# Side-chain preferences of an antibody Fv against a PepSY domain-containing protein

The target is a PepSY domain-containing protein from Pseudomonadota.

Target sequence: MKPILASLTLAFLAAAATQPAHADRMRCAPVPAGQWMAIEKVIAKAEALGYTVRETKKDDGCWKVKGFDRNGAKVSIYLDPASGEIVR

Starting Fv, with its heavy (H:) and light (L:) chains each numbered sequentially: VH: QVQLVQSGAEVKKPGASVKVSCKAFGYTFVSIEIHWVRQAPGQGLEWVGWIFPGSGRANYAQKFQGRVTMTRDTSISTAYMELSRLRSDDTAVYYCARNGDGSWWLPIWGQGTMVTVSS VL: DIQMTQSPSSVSASVGDRVTIACRASESISSRLNWYQQRPGKAPQLLIYAASNLQSGVPSRFSGSGSGTDFTLTINSLQPEDFATYYCQQDYTKHSTFGGGTKLEIK

Co-folded model of the target and the binder:
Amino acid sequence: MKPILASLTLAFLAAAATQPAHADRMRCAPVPAGQWMAIEKVIAKAEALGYTVRETKKDDGCWKVKGFDRNGAKVSIYLDPASGEIVR
Amino acid sequence: QVQLVQSGAEVKKPGASVKVSCKAFGYTFVSIEIHWVRQAPGQGLEWVGWIFPGSGRANYAQKFQGRVTMTRDTSISTAYMELSRLRSDDTAVYYCARNGDGSWWLPIWGQGTMVTVSS
Amino acid sequence: DIQMTQSPSSVSASVGDRVTIACRASESISSRLNWYQQRPGKAPQLLIYAASNLQSGVPSRFSGSGSGTDFTLTINSLQPEDFATYYCQQDYTKHSTFGGGTKLEIK
């Protein structure tokens, strides 16, 4: 009995070299200066998410918030300067 | 340059209240917490609590719960500590202090405010 | 709250001596231990942060070490201006606490 050879054409998938964010890329997408959420609003947003806020500053294109989570553990979180959503 | 300047000395009777001020210079006042620390004559440093001026929320040492209130006026970059129902053992120098940028330690201190409680 | 115990409560030493001051936490605080110097009549000044890092402007004769519960401040070659009281402080929890202090007397 002769085995039937099926021709399998393997598409060569060039593994896209995942370009990690370069050292010069900011964590947050660029937002024009006039469209940044006011510091008071970003503090209120972080508190609404359950954080106890101790410091807020601009960092890496984001609002950076330092403080404590609900369990009292020290945290730093980054918020999108326009929307106030947490950035990963 | 970052600086904290406190109100002058106060003399109070037992049962009164005192409100000490701490005016901040050289940074965005609402952006970082301010601590209050006291020192009775000849004694060590005692942490009273902190306030975050951006929200007005404060956290107090358990010993001072119910007698201390920390507030601020963002329009004049000033933090306040009020201690009520004063006793003679509340006689102390009261300091305000601020964290370093992005840090948890206290490199920046006010000059202190002497509060004397005497009958 | 985390209790901070300093020892000794006071020490007498001569100019040029090596002095070591201990601080013990009631539970692990990792390296979240700071040291302050207070000269008579003055506000405290930060010396060392995060157990072993010298604050800007602090002379290199000061050093800190330790982690967990046991920490030390060392002054090499004591100078007359080092007459002061030294305090440790934990910043591990949101309710900070100070040690009881160590008074360093020259001569």

All structures and outcomes described here are computed predictions, and none comes from an experiment.

## The heavy-chain loops

The first design takes the starting Fv as its template and makes the swap H:Trp50→Arg in CDR-H2. On this prediction, the swap would make binding weaker. It replaces a broad aromatic ring with a flexible, positively charged side chain. Neither version of the antibody can be placed reliably on the target, so contacts cannot explain the difference. The template keeps H:Trp50.

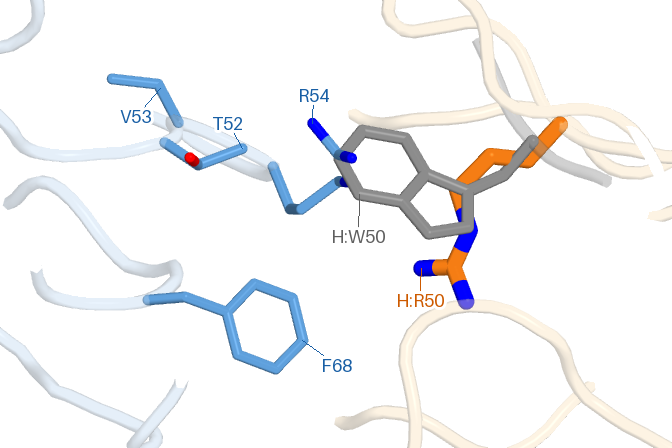
The H:Trp50→Arg swap, with the old side chain in gray, the new one in orange, and target residues Thr52, Val53, Arg54 and Phe68 in blue. Each close-up shows one of several predicted models, with close polar atoms joined by dashes; some don't hold up in repeat predictions, and the text doesn't count them.

When H:Ser103→Tyr is modeled in CDR-H3, the complex with the target is destabilized. Tyrosine retains a hydroxyl group but carries it on a much larger ring, which the loop may struggle to accommodate. That remains conjecture, because the binding geometry is uncertain both before and after the swap. Serine stays.

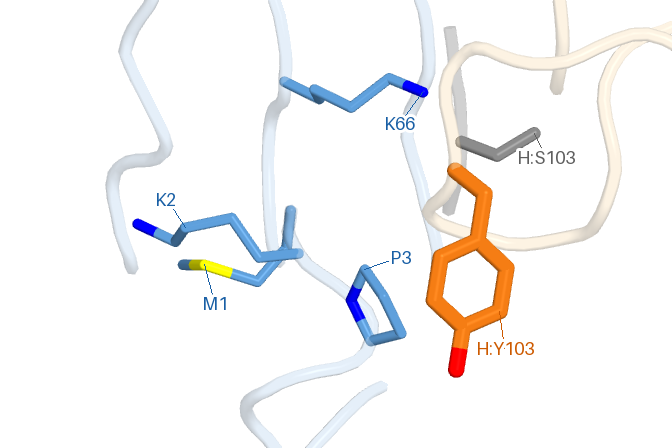
The H:Ser103→Tyr swap, shown with target residues Met1, Lys2, Pro3 and Lys66.

In models of the complex, the CDR-H1 variant H:Val30→Gly binds less favorably than the template. Glycine removes a small hydrophobic side chain and gives the backbone more freedom, either of which could be costly. With the antibody's position still unresolved, no particular contact can be blamed, and the starting Fv remains the template.

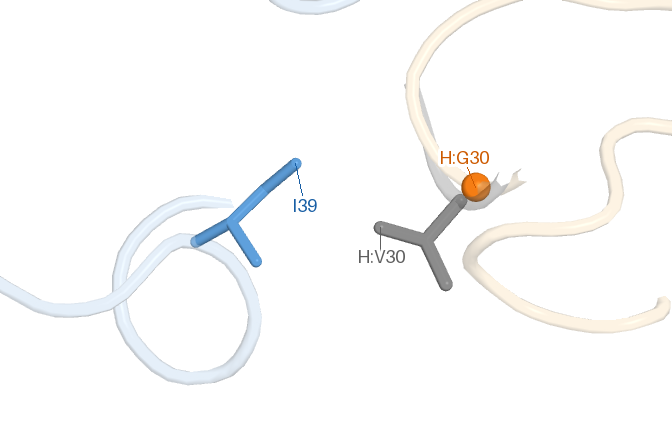
The H:Val30→Gly swap, shown with target residue Ile39.

Binding is next evaluated for H:Gly102→Asp in CDR-H3, which is predicted to help. The antibody now settles into a defined position on the target. H:Asp102 forms salt bridges with the target's Lys64 and Lys66, along with backbone hydrogen bonds to its Glu55 and Lys66, although it also lies near the like charge of the target's Asp59.

A reasonable inference is that this position benefits from a side chain able to engage the lysine-bearing strand, which glycine cannot supply. This comparison alone does not establish whether the charge itself is needed. The design becomes the template.

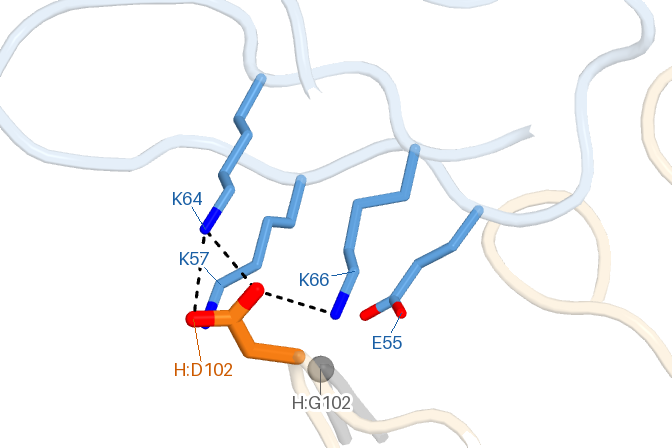
The H:Gly102→Asp swap, shown with target residues Glu55, Lys57, Lys64 and Lys66.

## The surface around the target's Arg54

Predicted affinity after L:Lys94→Asp, in CDR-L3, stands above that of the template. The lysine rests against the target's Phe68, and the aspartate preserves that contact while adding a salt bridge to the target's Arg54. Elsewhere, H:Arg57 loses its contact with the target's Glu47. The charge reversal probably helps because an acid is a better neighbor for an exposed arginine than another base is. L:Asp94 is carried forward.

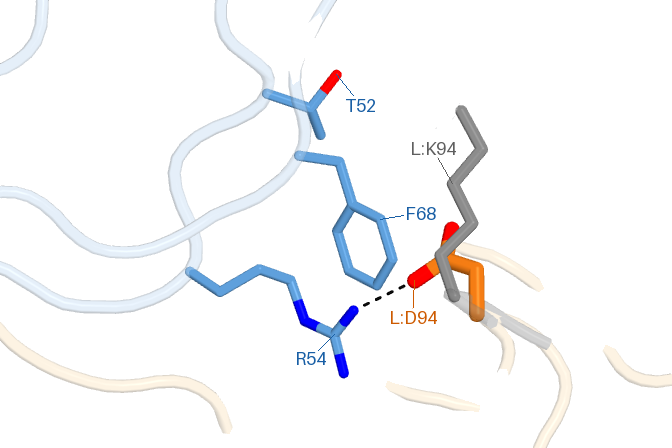
The L:Lys94→Asp swap, shown with target residues Thr52, Arg54 and Phe68.

By the next prediction, H:Trp104→Pro in CDR-H3 would make binding far weaker. The tryptophan lies against the target's Arg54, Lys66, Gly67, Phe68 and Lys74, whereas proline keeps no consistent contact with the target. An indole ring suits such a patch, since it can cover both an aromatic neighbor and the hydrocarbon stems of basic side chains. Losing that coverage probably accounts for much of the penalty, and proline may also distort the loop. The template retains H:Trp104.

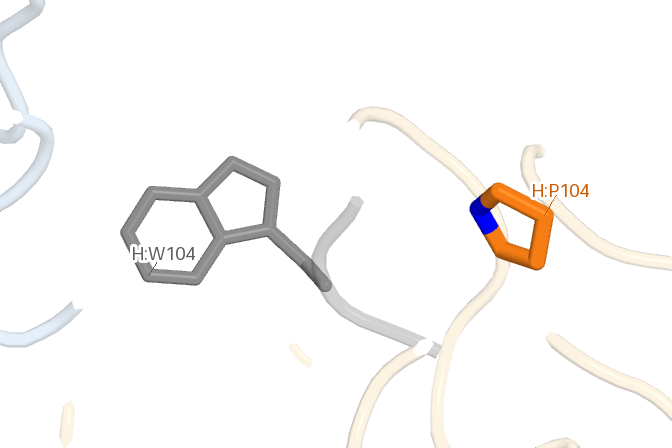
The H:Trp104→Pro swap, with the old binder superimposed on the new pose.

When H:Arg57→Lys is modeled in CDR-H2, the stability of the complex is essentially unaffected. The arginine only grazes the target's Thr52, and the lysine has no persistent partner on the target. Because the swap conserves charge and gives up only a marginal contact, the guanidinium group appears to contribute little here. The template is left as it is.

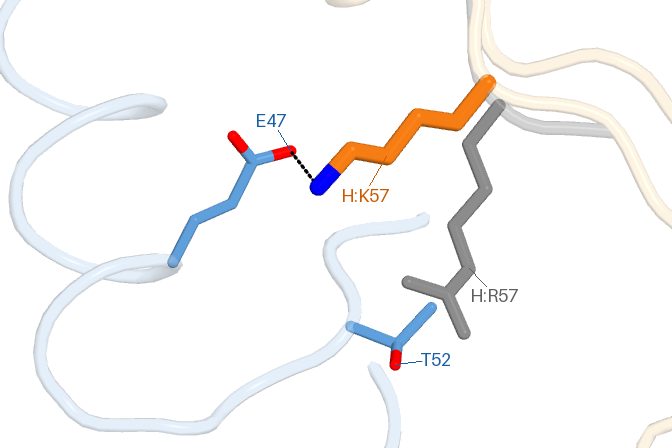
The H:Arg57→Lys swap, shown with target residues Glu47 and Thr52.

In the computed complex, the CDR-H1 variant H:Glu33→Asp binds about as favorably as the template. Both acids lie against the target's Arg54, form a salt bridge with it and share a main-chain hydrogen bond with it. The site evidently tolerates a side chain shorter by a methylene group, perhaps because the long arginine can adjust. Since both residues are negative, the comparison says nothing about removing the charge. H:Glu33 is kept.

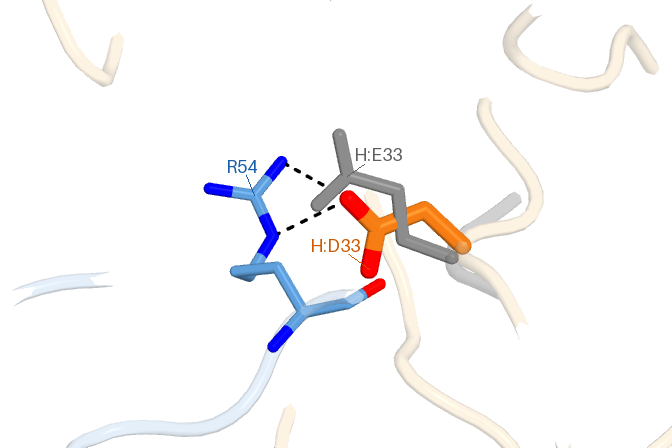
The H:Glu33→Asp swap, shown with target residue Arg54.

## The light chain and the target's Lys74

Binding is then evaluated for L:Asp91→Ile in CDR-L3, which is predicted to hurt it severely. Aspartate holds the target's Lys74 through both a backbone hydrogen bond and a salt bridge. Isoleucine keeps the hydrogen bond but cannot pair with the charge. The size of the loss suggests that this ion pair matters greatly, and a branched hydrocarbon beside the lysine's ammonium group may add a cost of its own. L:Asp91 stays in the template.

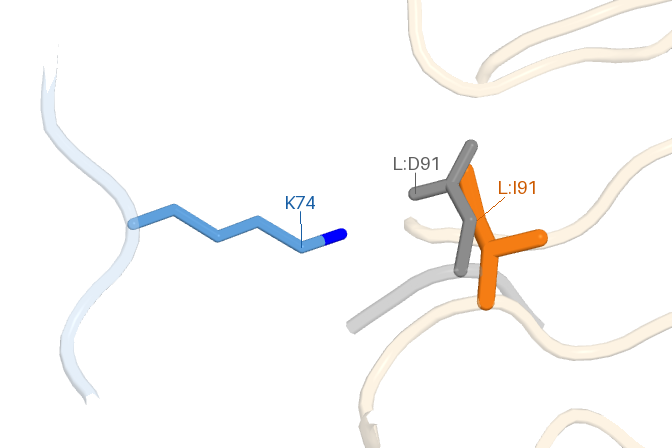
The L:Asp91→Ile swap, shown with target residue Lys74.

Computed affinity after L:Arg32→Ser, in CDR-L1, stands above that of the template. The arginine places a positive charge close to the target's Lys74, while the small, neutral serine forms a hydrogen bond with that lysine. Relief of repulsion and the new bond arrive together, so their shares of the gain cannot be separated. As with L:Asp91, the target's Lys74 appears to prefer oxygen-bearing neighbors. L:Ser32 joins the template.

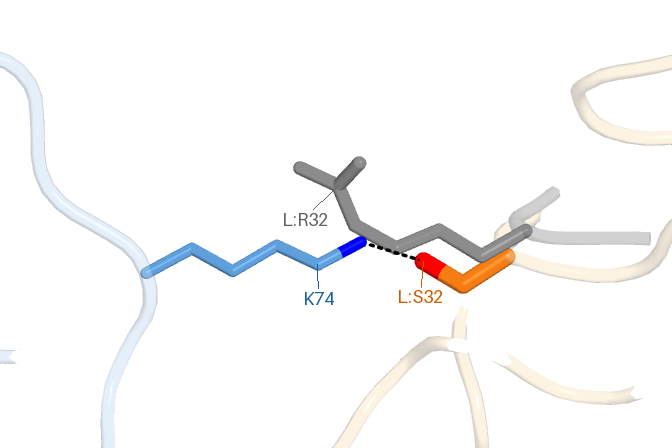
The L:Arg32→Ser swap, shown with target residue Lys74.

## The heavy chain along the target's strands and helix

On the prediction for H:Asp101→Pro, in CDR-H3, binding would be weaker. The aspartate sits near the like charge of the target's Glu55, and proline removes that repulsion while only brushing the glutamate. However, the neighboring H:Asp102 loses both its backbone hydrogen bond and its salt bridge to the target's Lys66. Proline restricts the backbone and may shift the loop, illustrating how removing an unfavorable charge can cost more than it saves. The template keeps H:Asp101.

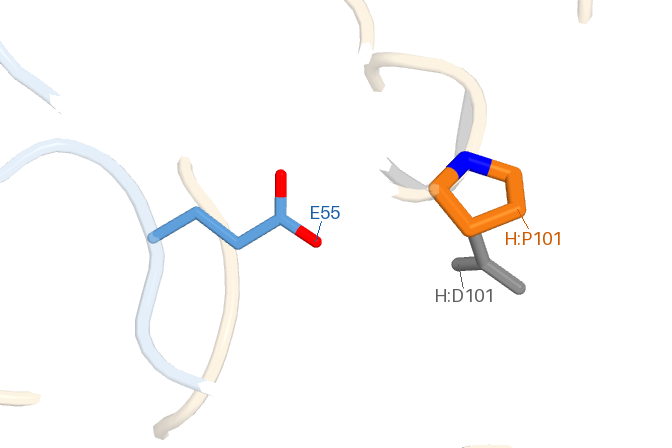
The H:Asp101→Pro swap, shown with target residue Glu55.

When H:Ser31→Arg is modeled in CDR-H1, the complex is about as stable as before. The main-chain hydrogen bond to the target's Thr56 survives, and arginine adds a salt bridge with the target's Glu55. At the same time, H:Asp102 again loses its backbone hydrogen bond and salt bridge to the target's Lys66. The gain and the loss plausibly cancel, so a new ion pair has to be judged alongside changes elsewhere in the interface. The swap is not adopted.

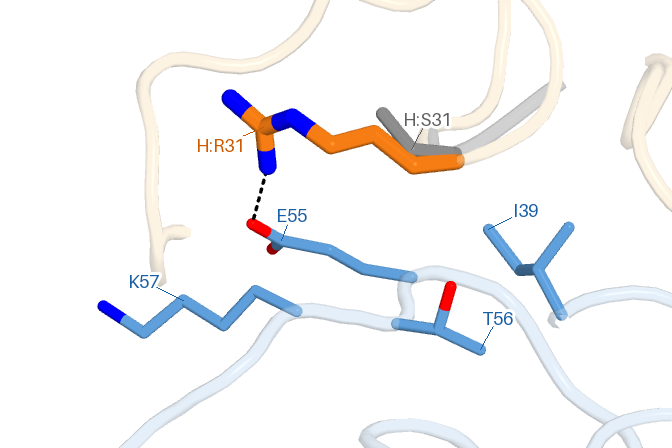
The H:Ser31→Arg swap, shown with target residues Ile39, Glu55, Thr56 and Lys57.

In models of the complex, the CDR-H2 variant H:Ser55→Thr binds roughly as favorably as the template. Serine makes only glancing contact with Ile43 and Glu47 on the target's helix. Threonine, with its extra methyl group, sits more firmly against that glutamate, but H:Phe52 loses its packing against the target's Glu55. The result seems to be a redistribution of contact with no net benefit, and H:Ser55 remains.

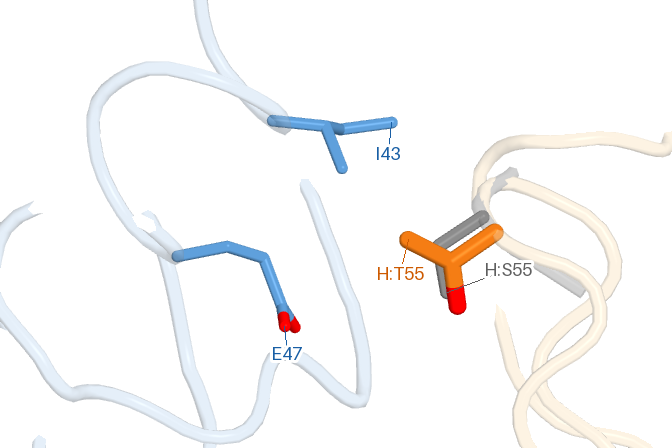
The H:Ser55→Thr swap, shown with target residues Ile43 and Glu47.

Binding is also evaluated for H:Asp102→Trp in CDR-H3, which helps it in the prediction. In the template, the aspartate forms salt bridges with the target's Lys64 and Lys66 and backbone hydrogen bonds to its Glu55 and Lys66, but it also brings a negative charge near that glutamate. Tryptophan keeps only the hydrogen bond to Glu55 among these interactions, and spreads across the target's Glu55, Thr56, Lys57, Lys64, Val65 and Lys66.

Broad packing over the strands, together with relief of the repulsion, apparently outweighs the lost ion pairs. Salt bridges must compete with water, whereas a large ring can bury the nonpolar parts of lysine side chains. A surface rich in charges can therefore still suit an aromatic residue. H:Trp102 enters the template.

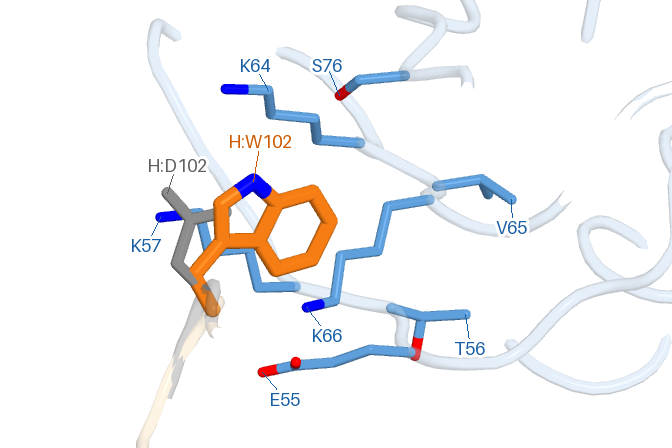
The H:Asp102→Trp swap, shown with target residues Glu55, Thr56, Lys57, Lys64, Val65, Lys66 and Ser76.

Predicted affinity after H:Trp102→Tyr stands about level with that of the template. Tyrosine keeps the backbone hydrogen bond to the target's Glu55 and covers much the same surface, leaving the target's Thr56 and reaching its Ser76. It also hydrogen-bonds to that serine and to the backbone of the target's Val65 and Lys66. Elsewhere, H:Glu33 gains a salt bridge with the target's Lys66, and H:Asp101 is no longer close to the target's Glu55.

These apparently favorable changes bring no clear gain, which the contacts alone do not explain. The tie suggests that the aromatic coverage common to both residues matters most. The template keeps H:Trp102.

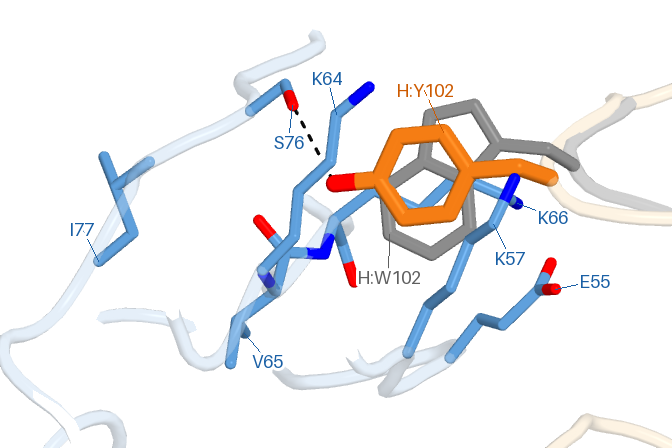
The H:Trp102→Tyr swap, shown with target residues Glu55, Lys57, Lys64, Val65, Lys66, Ser76 and Ile77.

## The interface as a whole

The best design overall differs from the start by H:Gly102→Trp, L:Arg32→Ser and L:Lys94→Asp. It is predicted to bind far better than the starting Fv, and its interface is modeled with confidence.

Its sequence: VH: QVQLVQSGAEVKKPGASVKVSCKAFGYTFVSIEIHWVRQAPGQGLEWVGWIFPGSGRANYAQKFQGRVTMTRDTSISTAYMELSRLRSDDTAVYYCARNGDWSWWLPIWGQGTMVTVSS VL: DIQMTQSPSSVSASVGDRVTIACRASESISSSLNWYQQRPGKAPQLLIYAASNLQSGVPSRFSGSGSGTDFTLTINSLQPEDFATYYCQQDYTDHSTFGGGTKLEIK

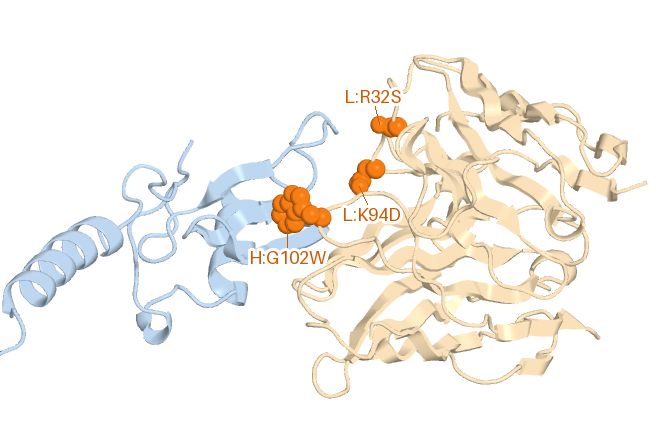
The whole final complex, with the target in pale blue, the binder in pale orange and the side chains that differ from the start as orange spheres.

The predictions favor large aromatic side chains in CDR-H3, laid across the target's strands and adjoining loop. Position H:102 does best with tryptophan or tyrosine, with aspartate intermediate and glycine poorest. H:Trp104 covers the adjacent patch around the target's Lys66 and Phe68, while H:Ser103 between them makes a backbone hydrogen bond to that lysine and is preferred over tyrosine.

Further packing comes from H:Val30 against the target's Ile39 and from H:Trp50 against its Thr52 and Arg54, which may explain in hindsight why the swaps at those positions fare poorly. H:Phe52 spans the target's helix and strand, and H:Ile32 meets its Glu55, although neither is varied here. H:Ser31 and H:Glu33 add main-chain hydrogen bonds to the target's Thr56 and Arg54, respectively.

Around this core, the predictions favor acidic partners for the target's Arg54, supplied by L:Asp94 and either acid at H:33, and for its Lys74, supplied by L:Asp91 with a small polar residue at L:32. They are largely indifferent to the swaps tried at H:31, H:55 and H:57. They disfavor positive charges at L:32 and L:94, a hydrophobic replacement for L:Asp91, loss of the nonpolar side chains at H:30 and H:50, and proline at H:101 or H:104.